# Fitting an antibody to the surface of YjaB

How can a binder bury greasy side chains on a surface strewn with carboxylates? The site considered here, on the putative N-acetyltransferase YjaB from Pseudomonadota, spans helices, strands and a loop where hydrophobic and acidic residues lie side by side. Covering the hydrophobic ones releases water, whereas covering the acidic ones costs energy unless they gain polar partners.

Target sequence: MIREYKTEDTDALIAIWDNAEPLAHPFLSDDVRNQVRRDTANIYLPNAETWVLENEGAPVGFIAMIGTEIGGLFLAPSEQGKGMGRKMVDHIVAIKGPLTVEVFKDNKIGLPFYERYGFVIIGEGVFDASGDETFKMAMPAS

Starting antibody Fv: VH: EVQLQQSGPELEKPGASVKISCMASGYTFTNYAMNWVKQSNGKSLEWIGNIAAGNGDARYNQKFKDKATLTVDKSSSTAYMQLKSLTSEDSAVYYCARKVGKIISGRGFKYWGQGTSVTVSS VL: DIVMTQSPATLSVTPGDRVSLSCRASQSLFGEPHWYQQKSHESPRLLIKYKDDSGIPSRFSGSGSGSDFTLSINSVEPEDVGVYYCQNTDGYPYTFGSGTKLEIK

Predicted starting complex, target first:
Amino acid sequence: MIREYKTEDTDALIAIWDNAEPLAHPFLSDDVRNQVRRDTANIYLPNAETWVLENEGAPVGFIAMIGTEIGGLFLAPSEQGKGMGRKMVDHIVAIKGPLTVEVFKDNKIGLPFYERYGFVIIGEGVFDASGDETFKMAMPAS
Amino acid sequence: EVQLQQSGPELEKPGASVKISCMASGYTFTNYAMNWVKQSNGKSLEWIGNIAAGNGDARYNQKFKDKATLTVDKSSSTAYMQLKSLTSEDSAVYYCARKVGKIISGRGFKYWGQGTSVTVSS
Amino acid sequence: DIVMTQSPATLSVTPGDRVSLSCRASQSLFGEPHWYQQKSHESPRLLIKYKDDSGIPSRFSGSGSGSDFTLSINSVEPEDVGVYYCQNTDGYPYTFGSGTKLEIK
């Protein structure tokens, strides 16, 4: 089941983030990761349009939107590889139409996922704090 | 609480150099870039460049690459901008600024210093 | 470099008016531009709504996509006087518009 975020979900979503984020971004230092964790809990989840994937009444994934841009997409490791990421993106596409996302070039989990989903690279960027390079990706115009 | 405290006003002669400081507090300085912005005549805003405080990597707007030098001192959590070969065109208010957070998706500058006025007398 | 063109240069309004400030990019943007309010003798203030920006009134909203963007103020209040800037951060160099000055008649 996919539903809207509620404030009481924050701790559960941060737990999901804690387990998934290091697998996607092993190149980030612990200090950087901890600051991103605080920003996610305190700034981005409360202010983004966030949707929660539940399994048996418990959150197991989430997708945080900033307009039509995917700000974050995270799944509990136990739910990865089961098409749940695609289901969350499909849900948002049904609401908002074509989406965009910015992905670290070295993200060995996220980049292949978005490519298989149908996102195409439309530009490049830099994560200012570290100089790590990114791809800017979009769904093709329909 | 994030705060950016800039050094005080500067009055300089043409041809001189000036170094503006921006002391950061309330966050881990080395985890962010510091941006610098010029405001001329109280209106025009121009991005000068930024510097990644963790590794000192600086990136410049081409317009300013021969004018400005960005540095950091990690031990004092302070970013610096040096302007050289001053002319009257360099008279402006200069700001340091930091983005909201570290998330890849671009965000605007949430945190700004109070500004440093530089006046170059003719 | 992406040029950000703002119009009008000055907007004179009456409290309670609905107003729209235009920002056009010289090419399509990946994301949305960022909007700033600058009051006299103050630093620019980011207008995007975040938890940390709880002081941003709900009457402010941004819209648009591609190269045409708008900042809307649903019902202008006297404290909204100031200059409004849009900014592109799609890539280096980051660029700002020339600003729209909002005045009360």
């Amino acid at each position: 089941m996919i539903r809207e975020y509620k404030t009481e979900d924050t701790d559960a979503l941060i737990a999901i983030w804690d387990n998934a984020e290091p697998l996607a971004h092993p190149f980030l230092s612990d200090d950087v990761r901890n600051q991103v964790r605080r920003d996610t809990a305190n700034i981005y989840l409360p202010n983004a349009e966030t949707w929660v994937l539940e399994n048996e009444g418990a959150p197991v994934g989430f997708i945080a939107m900033i307009g039509t841009e995917i700000g974050g997409l995270f799944l509990a490791p136990s739910e990865q590889g089961k098409g749940m990421g695609r289901k969350m993106v499909d849900h948002i596409v049904a609401i908002k139409g074509p989406l965009t996302v910015e992905v670290f070039k070295d993200n060995k989990i996220g980049l292949p996922f978005y490519e298989r989903y149908g996102f195409v690279i439309i530009g490049e960027g830099v994560f200012d704090a570290s100089g790590d390079e990114t791809f800017k990706m979009a769904m093709p115009a329909s | 609480e994030v705060q950016l405290q800039q050094s005080g006003p500067e009055l300089e002669k043409p041809g001189a150099s000036v170094k503006i400081s921006c002391m950061a507090s309330g966050y881990t300085f080395t985890n962010y870039a510091m941006n610098w912005v010029k405001q001329s005549n109280g209106k025009s805003l121009e991005w000068i460049g930024n510097i990644a405080a963790g590794n000192g990597d600086a990136r410049y707007n081409q317009k300013f690459k021969d004018k400005a030098t960005l540095t950091v001192d990690k031990s004092s959590s302070t970013a610096y901008m040096q302007l050289k070969s001053l002319t009257s065109e360099d008279s402006a208010v200069y700001y340091c600024a930091r983005k909201v957070g570290k998330i890849i998706s671009g965000r605007g500058f949430k945190y700004w210093g109070q500004g440093t006025s530089v006046t170059v007398s003719s | 470099d992406i040029v950000m063109t703002q119009s009008p240069a000055t907007l004179s309004v009456t409290p309670g008016d609905r107003v729209s400030l235009s920002c056009r990019a010289s090419q399509s943007l990946f994301g949305e531009p960022h909007w700033y309010q600058q009051k006299s003798h103050e630093s620019p203030r980011l207008l995007i709504k975040y938890k940390d920006d709880s002081g941003i009134p709900s009457r402010f909203s941004g819209s648009g996509s591609g190269s045409d963007f708008t900042l809307s103020i649903n019902s202008v209040e006297p404290e909204d006087v100031g200059v409004y800037y849009c900014q592109n951060t799609d890539g280096y160099p980051y660029t700002f518009g020339s600003g729209t000055k909002l005045e009360i008649k």

Numbering runs sequentially along each chain. Every structure and binding effect described here is a computed prediction rather than a measurement. Each variant is built on, and compared with, the best design so far, called the incumbent.

At the outset, the heavy-chain CDR-H3 loop reaches from target Q35, V36 and Y44 across to E69 and F127. Both chains meet target D128, and light-chain F30 lies against the strands around target T100 and K136.

## Variant 1: heavy-chain N50Y

Heavy-chain N50, in CDR-H2, only grazes target D128. With tyrosine in its place, predicted binding is weaker. The complex cannot be modelled reliably, so the cause is uncertain, but a large ring may crowd the residues gathered around D128. The starting design remains the incumbent.

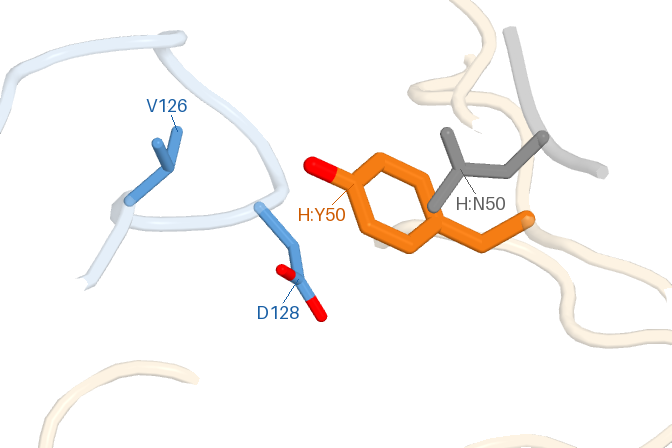
Heavy-chain N50Y near target V126 and D128, with the old side chain gray, the new one orange and target residues blue. Dashes in these pictures mark polar contacts in a single prediction; some don't hold up in repeat predictions, and the text doesn't count them.

## Variant 2: heavy-chain N50R and light-chain D90W

Arginine now replaces heavy-chain N50 beside target D128, while tryptophan replaces light-chain D90, which makes a backbone hydrogen bond with target K136. The pair is predicted to be deleterious and is discarded. No dependable binding geometry emerges. Both mutations add bulk, and either could be responsible.

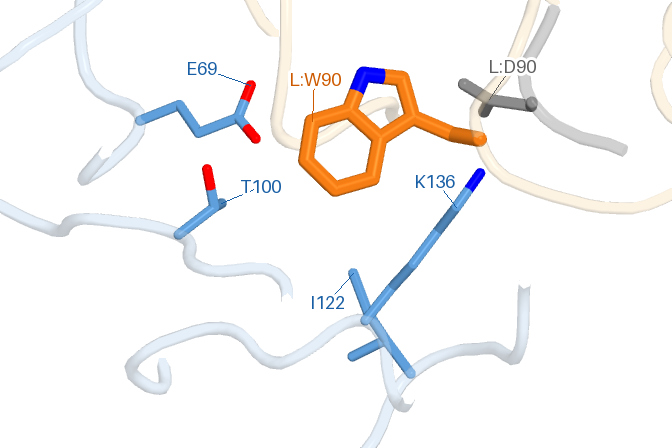
Light-chain D90W with target E69, T100, I122 and K136.

## Variant 3: light-chain Y92S

Light-chain Y92, in CDR-L3, hydrogen-bonds to target D128. Serine also carries a hydroxyl, but on a much shorter side chain. Predicted binding weakens, and tyrosine stays. The placement of the antibody becomes uncertain, perhaps because removing the ring takes away a broad surface that supports this edge of the interface.

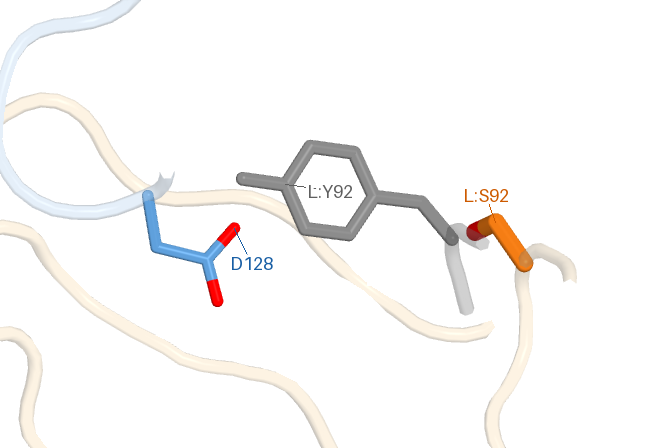
Light-chain Y92S beside target D128.

## Variant 4: heavy-chain K102L

Heavy-chain K102, in CDR-H3, lies among target V32, Q35, V36 and F127. On mutation to leucine, the modelled interface improves greatly, and this variant becomes the incumbent.

Leucine keeps the contacts with Q35, V36 and F127 and adds a backbone hydrogen bond with target D39, although heavy-chain I104 loses touch with target F104. These surroundings are largely nonpolar. Leucine probably fills them without the cost of stripping water from a charged amine.

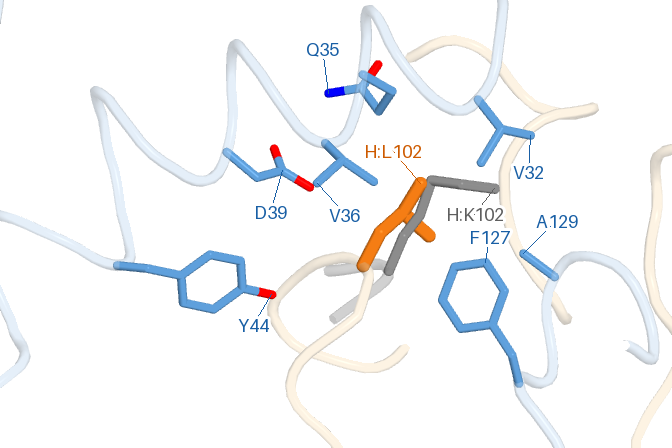
Heavy-chain K102L among target V32, Q35, V36, D39, Y44, F127 and A129.

## Variant 5: heavy-chain I103V

In the incumbent, heavy-chain I103 rests against target V36 and Y44. Shortening it to valine is predicted to be neutral. Valine keeps Y44 but no longer reaches V36, which suggests that this particular contact contributes little. Isoleucine is retained.

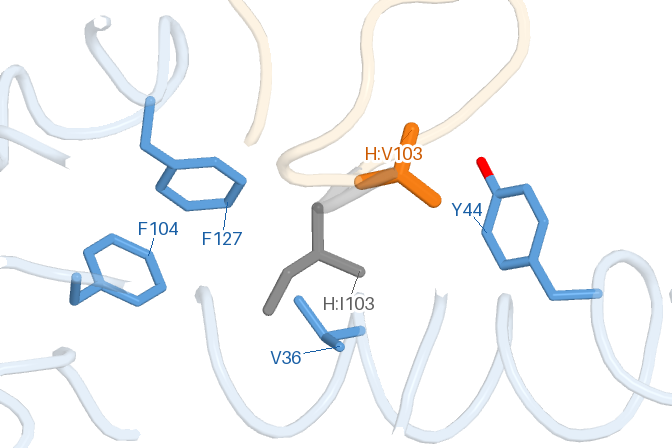
Heavy-chain I103V with target V36, Y44, F104 and F127.

## Variant 6: light-chain K51S

Light-chain K51, in CDR-L2, brushes target P46 and N47. Serine leaves predicted binding essentially unchanged and is not adopted. It still skims N47, while light-chain Y50 gains contact with target I66 and heavy-chain I104 regains target F104. At this peripheral position, neither length nor charge seems to matter much.

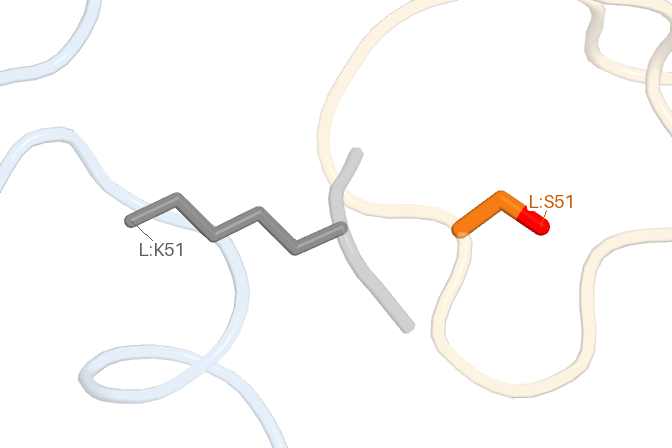
Light-chain K51S, with the old binder superimposed on the new pose and no target residue near enough to draw.

## Variant 7: heavy-chain N31K

Heavy-chain N31, in CDR-H1, sits against target Q35. When it becomes lysine, predicted binding is much weaker, so asparagine stays. There is no trustworthy model of the new contacts. One possibility is that a long, positive side chain fits poorly against a helix that also carries target R38.

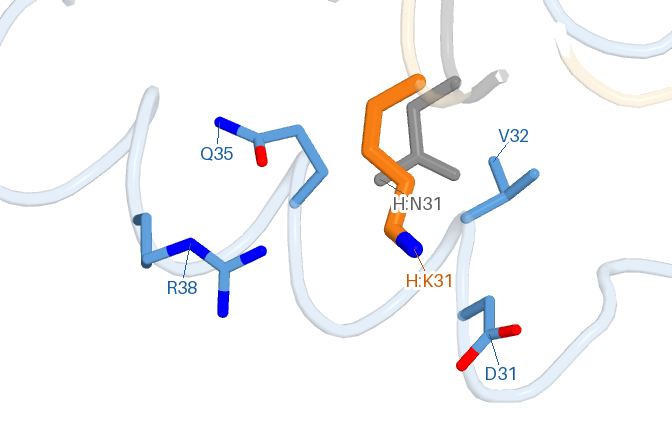
Heavy-chain N31K near target D31, V32, Q35 and R38.

## Variant 8: heavy-chain L102V and light-chain Y94K

Heavy-chain L102 touches target Q35, V36 and F127, and its backbone hydrogen-bonds to D39. Light-chain Y94 hydrogen-bonds to target D128. Changing them to valine and lysine, respectively, is predicted to be neutral, and the incumbent stands.

Valine preserves leucine's contacts and adds target A129, while lysine forms a salt bridge with D128. Elsewhere, heavy-chain N50 gains a hydrogen bond to D128 and heavy-chain Y32 loses its bond to D39. Both replacements look chemically compatible, although a gain from one could mask a loss from the other.

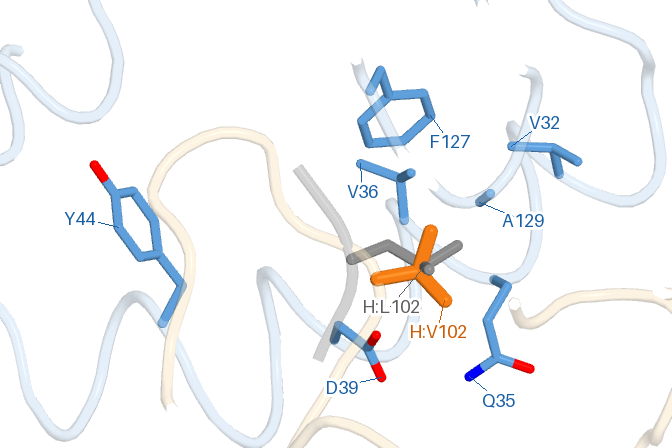
Heavy-chain L102V among target V32, Q35, V36, D39, Y44, F127 and A129.

## Variant 9: heavy-chain L102F

Phenylalanine puts an aromatic ring where heavy-chain L102 meets target Q35, V36 and F127. The modelled interface deteriorates sharply, and leucine is kept.

The ring touches the same residues, along with target D39 and A129, but the backbone hydrogen bond with D39 disappears. The contacts alone do not explain so large an effect. A space that accommodates leucine or valine may be too tight for a rigid ring to enter without strain.

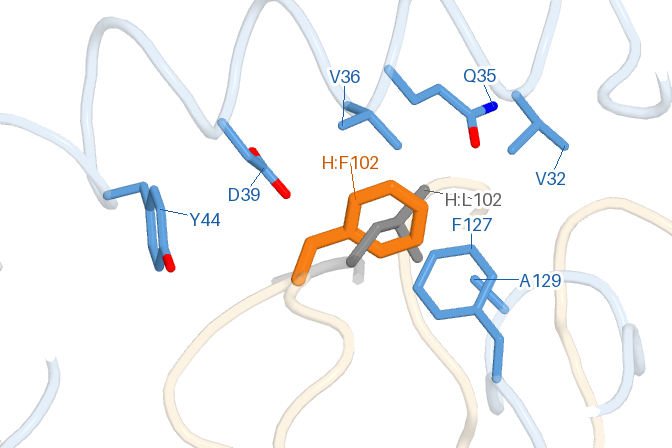
Heavy-chain L102F among target V32, Q35, V36, D39, Y44, F127 and A129.

## Variant 10: heavy-chain K99R and light-chain Y50Q

Heavy-chain K99 forms a salt bridge with target D128, and light-chain Y50 leans on target N47. With arginine and glutamine at these respective positions, predicted binding is about the same, so neither is carried forward.

Both interactions survive. Light-chain Y92 and Y94 lose their hydrogen bonds to D128, while new contacts appear, including heavy-chain R59 with target V126. Keeping a positive partner for D128 may matter more than preserving each neutral hydrogen bond.

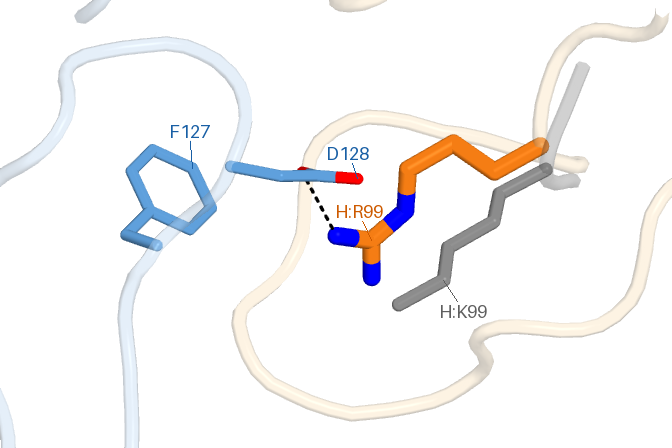
Heavy-chain K99R beside target F127 and D128.

## Variant 11: heavy-chain I104M

Heavy-chain I104 lies against target Y44 in the incumbent. Methionine is predicted to be beneficial, and this variant takes over as the incumbent.

The contacts do not account for the gain: methionine has no persistent target partner in this model, and heavy-chain Y32 loses its hydrogen bond to target D39. Removing isoleucine's branch next to the backbone may let the loop settle more comfortably.

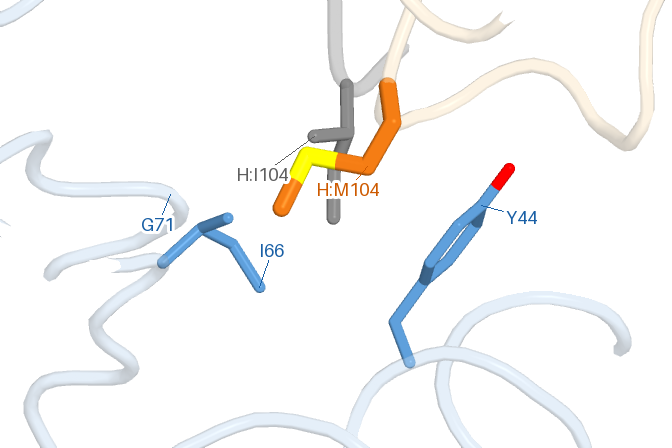
Heavy-chain I104M with target Y44, I66 and G71.

## Variant 12: heavy-chain G106F

Heavy-chain G106 has no side chain and makes no lasting contact with the target. With phenylalanine here, predicted binding is stronger, giving a new incumbent.

The ring lies against target I43, Y44, N47 and I66, and probably helps by covering a mostly hydrophobic patch that glycine leaves open. Its heavy-chain neighbours also gain contacts: I103 with target D39, M104 with target F127, and S105 with target I66. Light-chain F30, meanwhile, loses target I122.

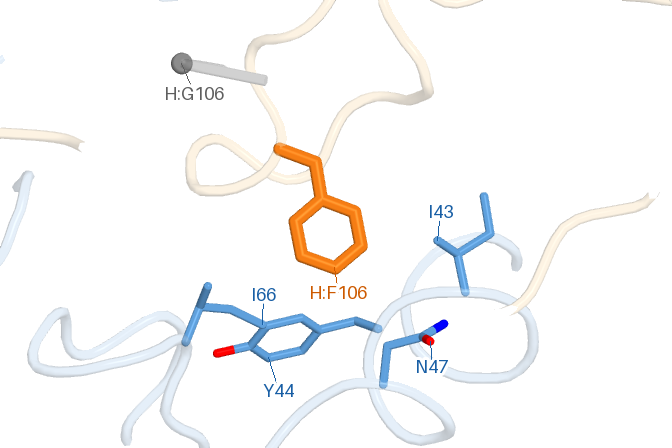
Heavy-chain G106F with target I43, Y44, N47 and I66, the old binder superimposed on the new pose.

## Variant 13: heavy-chain I103N and S105P

Heavy-chain I103 now touches target D39 and Y44, while heavy-chain S105 touches target I66 and hydrogen-bonds to E69. They become asparagine and proline, respectively. The modelled interface improves, and both mutations enter the incumbent.

Asparagine stays against Y44 and hydrogen-bonds to target T40. Proline gives up serine's hydrogen bond but nestles against target Y44, I66, E69 and G71. Heavy-chain Y32 recovers its bond to D39, while heavy-chain F106 loses I66. A polar partner for T40 and a stiffer loop could each help, but their contributions cannot be separated.

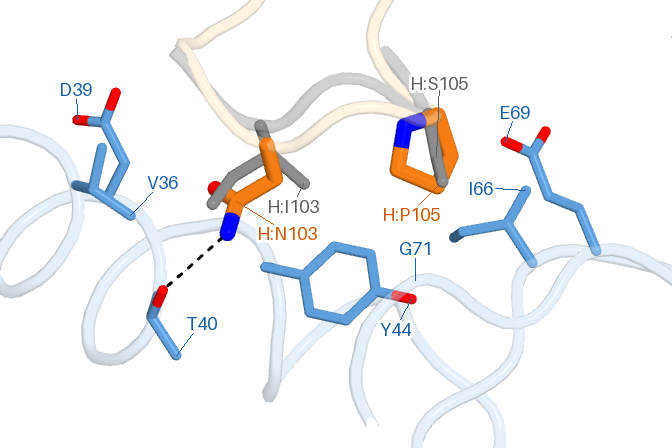
Heavy-chain I103N and S105P with target V36, D39, T40, Y44, I66, E69 and G71.

## Variant 14: light-chain Y92F

Light-chain Y92 now rests on target V126 as well as hydrogen-bonding to D128. Removing its hydroxyl is predicted to be neutral, and the incumbent is unchanged. Phenylalanine loses the hydrogen bond but keeps V126. Set beside the predicted loss with serine in an earlier background, this suggests that the ring matters more than the hydroxyl.

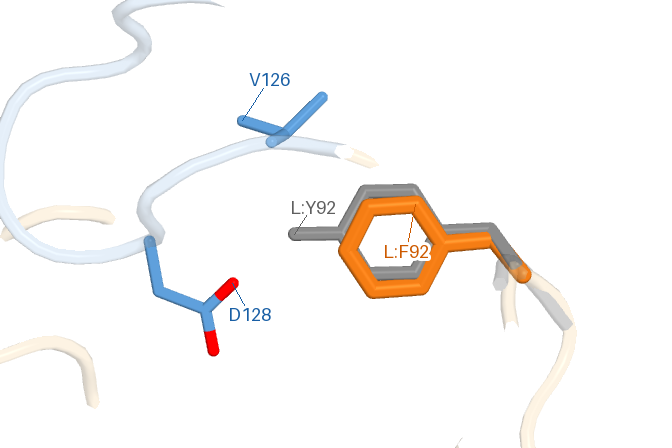
Light-chain Y92F beside target V126 and D128.

## Variant 15: light-chain D90G

Light-chain D90 retains its backbone hydrogen bond with target K136. Glycine makes no appreciable difference to predicted binding and is not taken up. Only a glancing contact with K136 remains, so neither that bond nor the negative charge appears essential.

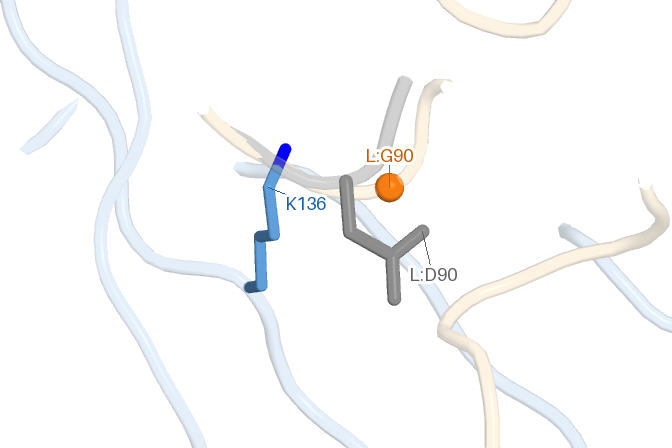
Light-chain D90G near target K136.

## Variant 16: heavy-chain N103H

Heavy-chain N103 hydrogen-bonds to target T40 and touches Y44. With histidine, the modelled interface neither improves nor deteriorates, so asparagine remains.

Histidine preserves both interactions and also reaches target V36 and D39. However, heavy-chain L102 loses its backbone hydrogen bond with D39, and heavy-chain P105 loses Y44. The larger side chain may gain its contacts at its neighbours' expense.

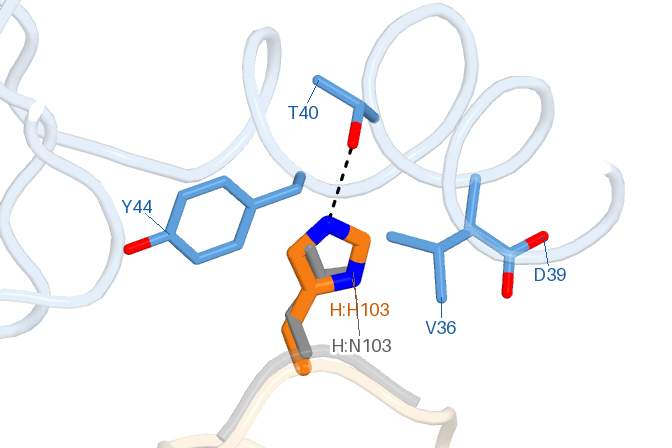
Heavy-chain N103H among target V36, D39, T40 and Y44.

## Variant 17: heavy-chain M104L

In the incumbent, heavy-chain M104 contacts target E102, F104 and F127. Predicted binding holds steady with leucine, and methionine is retained. Leucine meets the same residues. Like methionine, and unlike isoleucine, it is unbranched at the beta carbon, which may be the feature this position favors.

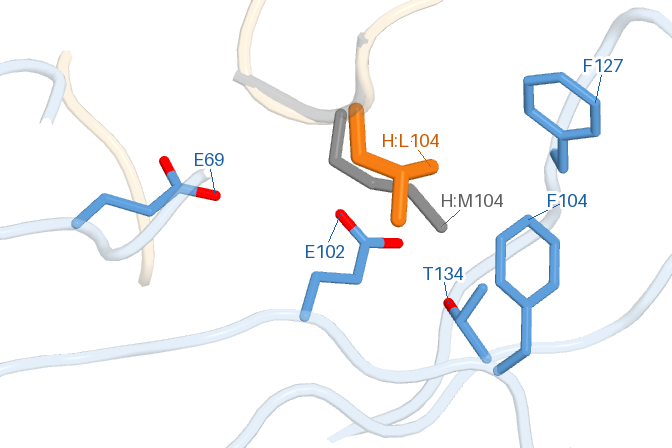
Heavy-chain M104L with target E69, E102, F104, F127 and T134.

## The resulting design

The best design overall is variant 13, which carries heavy-chain K102L, I103N, I104M, S105P and G106F, all in CDR-H3. Its predicted binding is much stronger than that of the starting antibody, and its interface is modelled with confidence.

Final sequence: VH: EVQLQQSGPELEKPGASVKISCMASGYTFTNYAMNWVKQSNGKSLEWIGNIAAGNGDARYNQKFKDKATLTVDKSSSTAYMQLKSLTSEDSAVYYCARKVGLNMPFRGFKYWGQGTSVTVSS VL: DIVMTQSPATLSVTPGDRVSLSCRASQSLFGEPHWYQQKSHESPRLLIKYKDDSGIPSRFSGSGSGSDFTLSINSVEPEDVGVYYCQNTDGYPYTFGSGTKLEIK

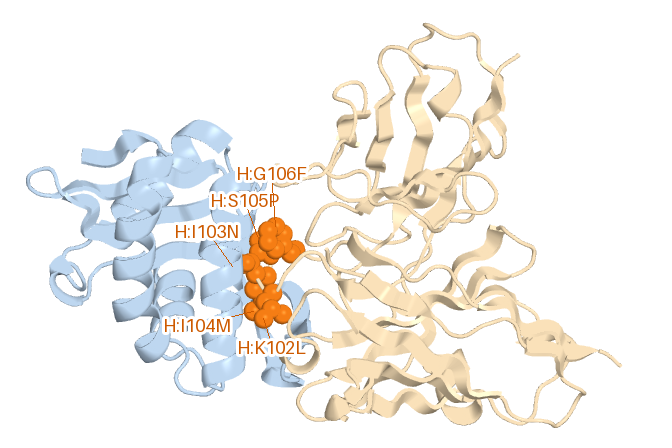
The whole final complex, with the target pale blue, the binder pale orange and side chains that differ from the start as orange spheres.

## What YjaB wants from a binder

The predictions favor a CDR-H3 loop whose hydrophobic side chains are sized to their surroundings. Heavy-chain position 102 calls for a modest aliphatic residue such as leucine against target V36 and F127. Position 104 suits methionine or leucine near target F104 and F127, and position 106 suits an aromatic ring over target I43 and Y44. Asparagine at 103 and proline at 105 are favored as a pair, with histidine an equivalent partner for target T40.

Around this core, the modelled complex gives the carboxylates polar company. Heavy-chain K99 forms a salt bridge with target D128, heavy-chain R107 pairs with target E69 and E102, and heavy-chain Y32 hydrogen-bonds to target Q35 and D39. Light-chain F30 covers the neighbouring strands, and light-chain position 92 appears to need its ring, which lies against target V126. Light-chain positions 51 and 90 tolerate smaller residues.

The predictions disfavor lysine or phenylalanine at heavy-chain 102, lysine at heavy-chain 31, serine at light-chain 92, and probably bulky residues at heavy-chain 50. They reward covering open hydrophobic surface, but additional contacts alone do not ensure stronger predicted binding.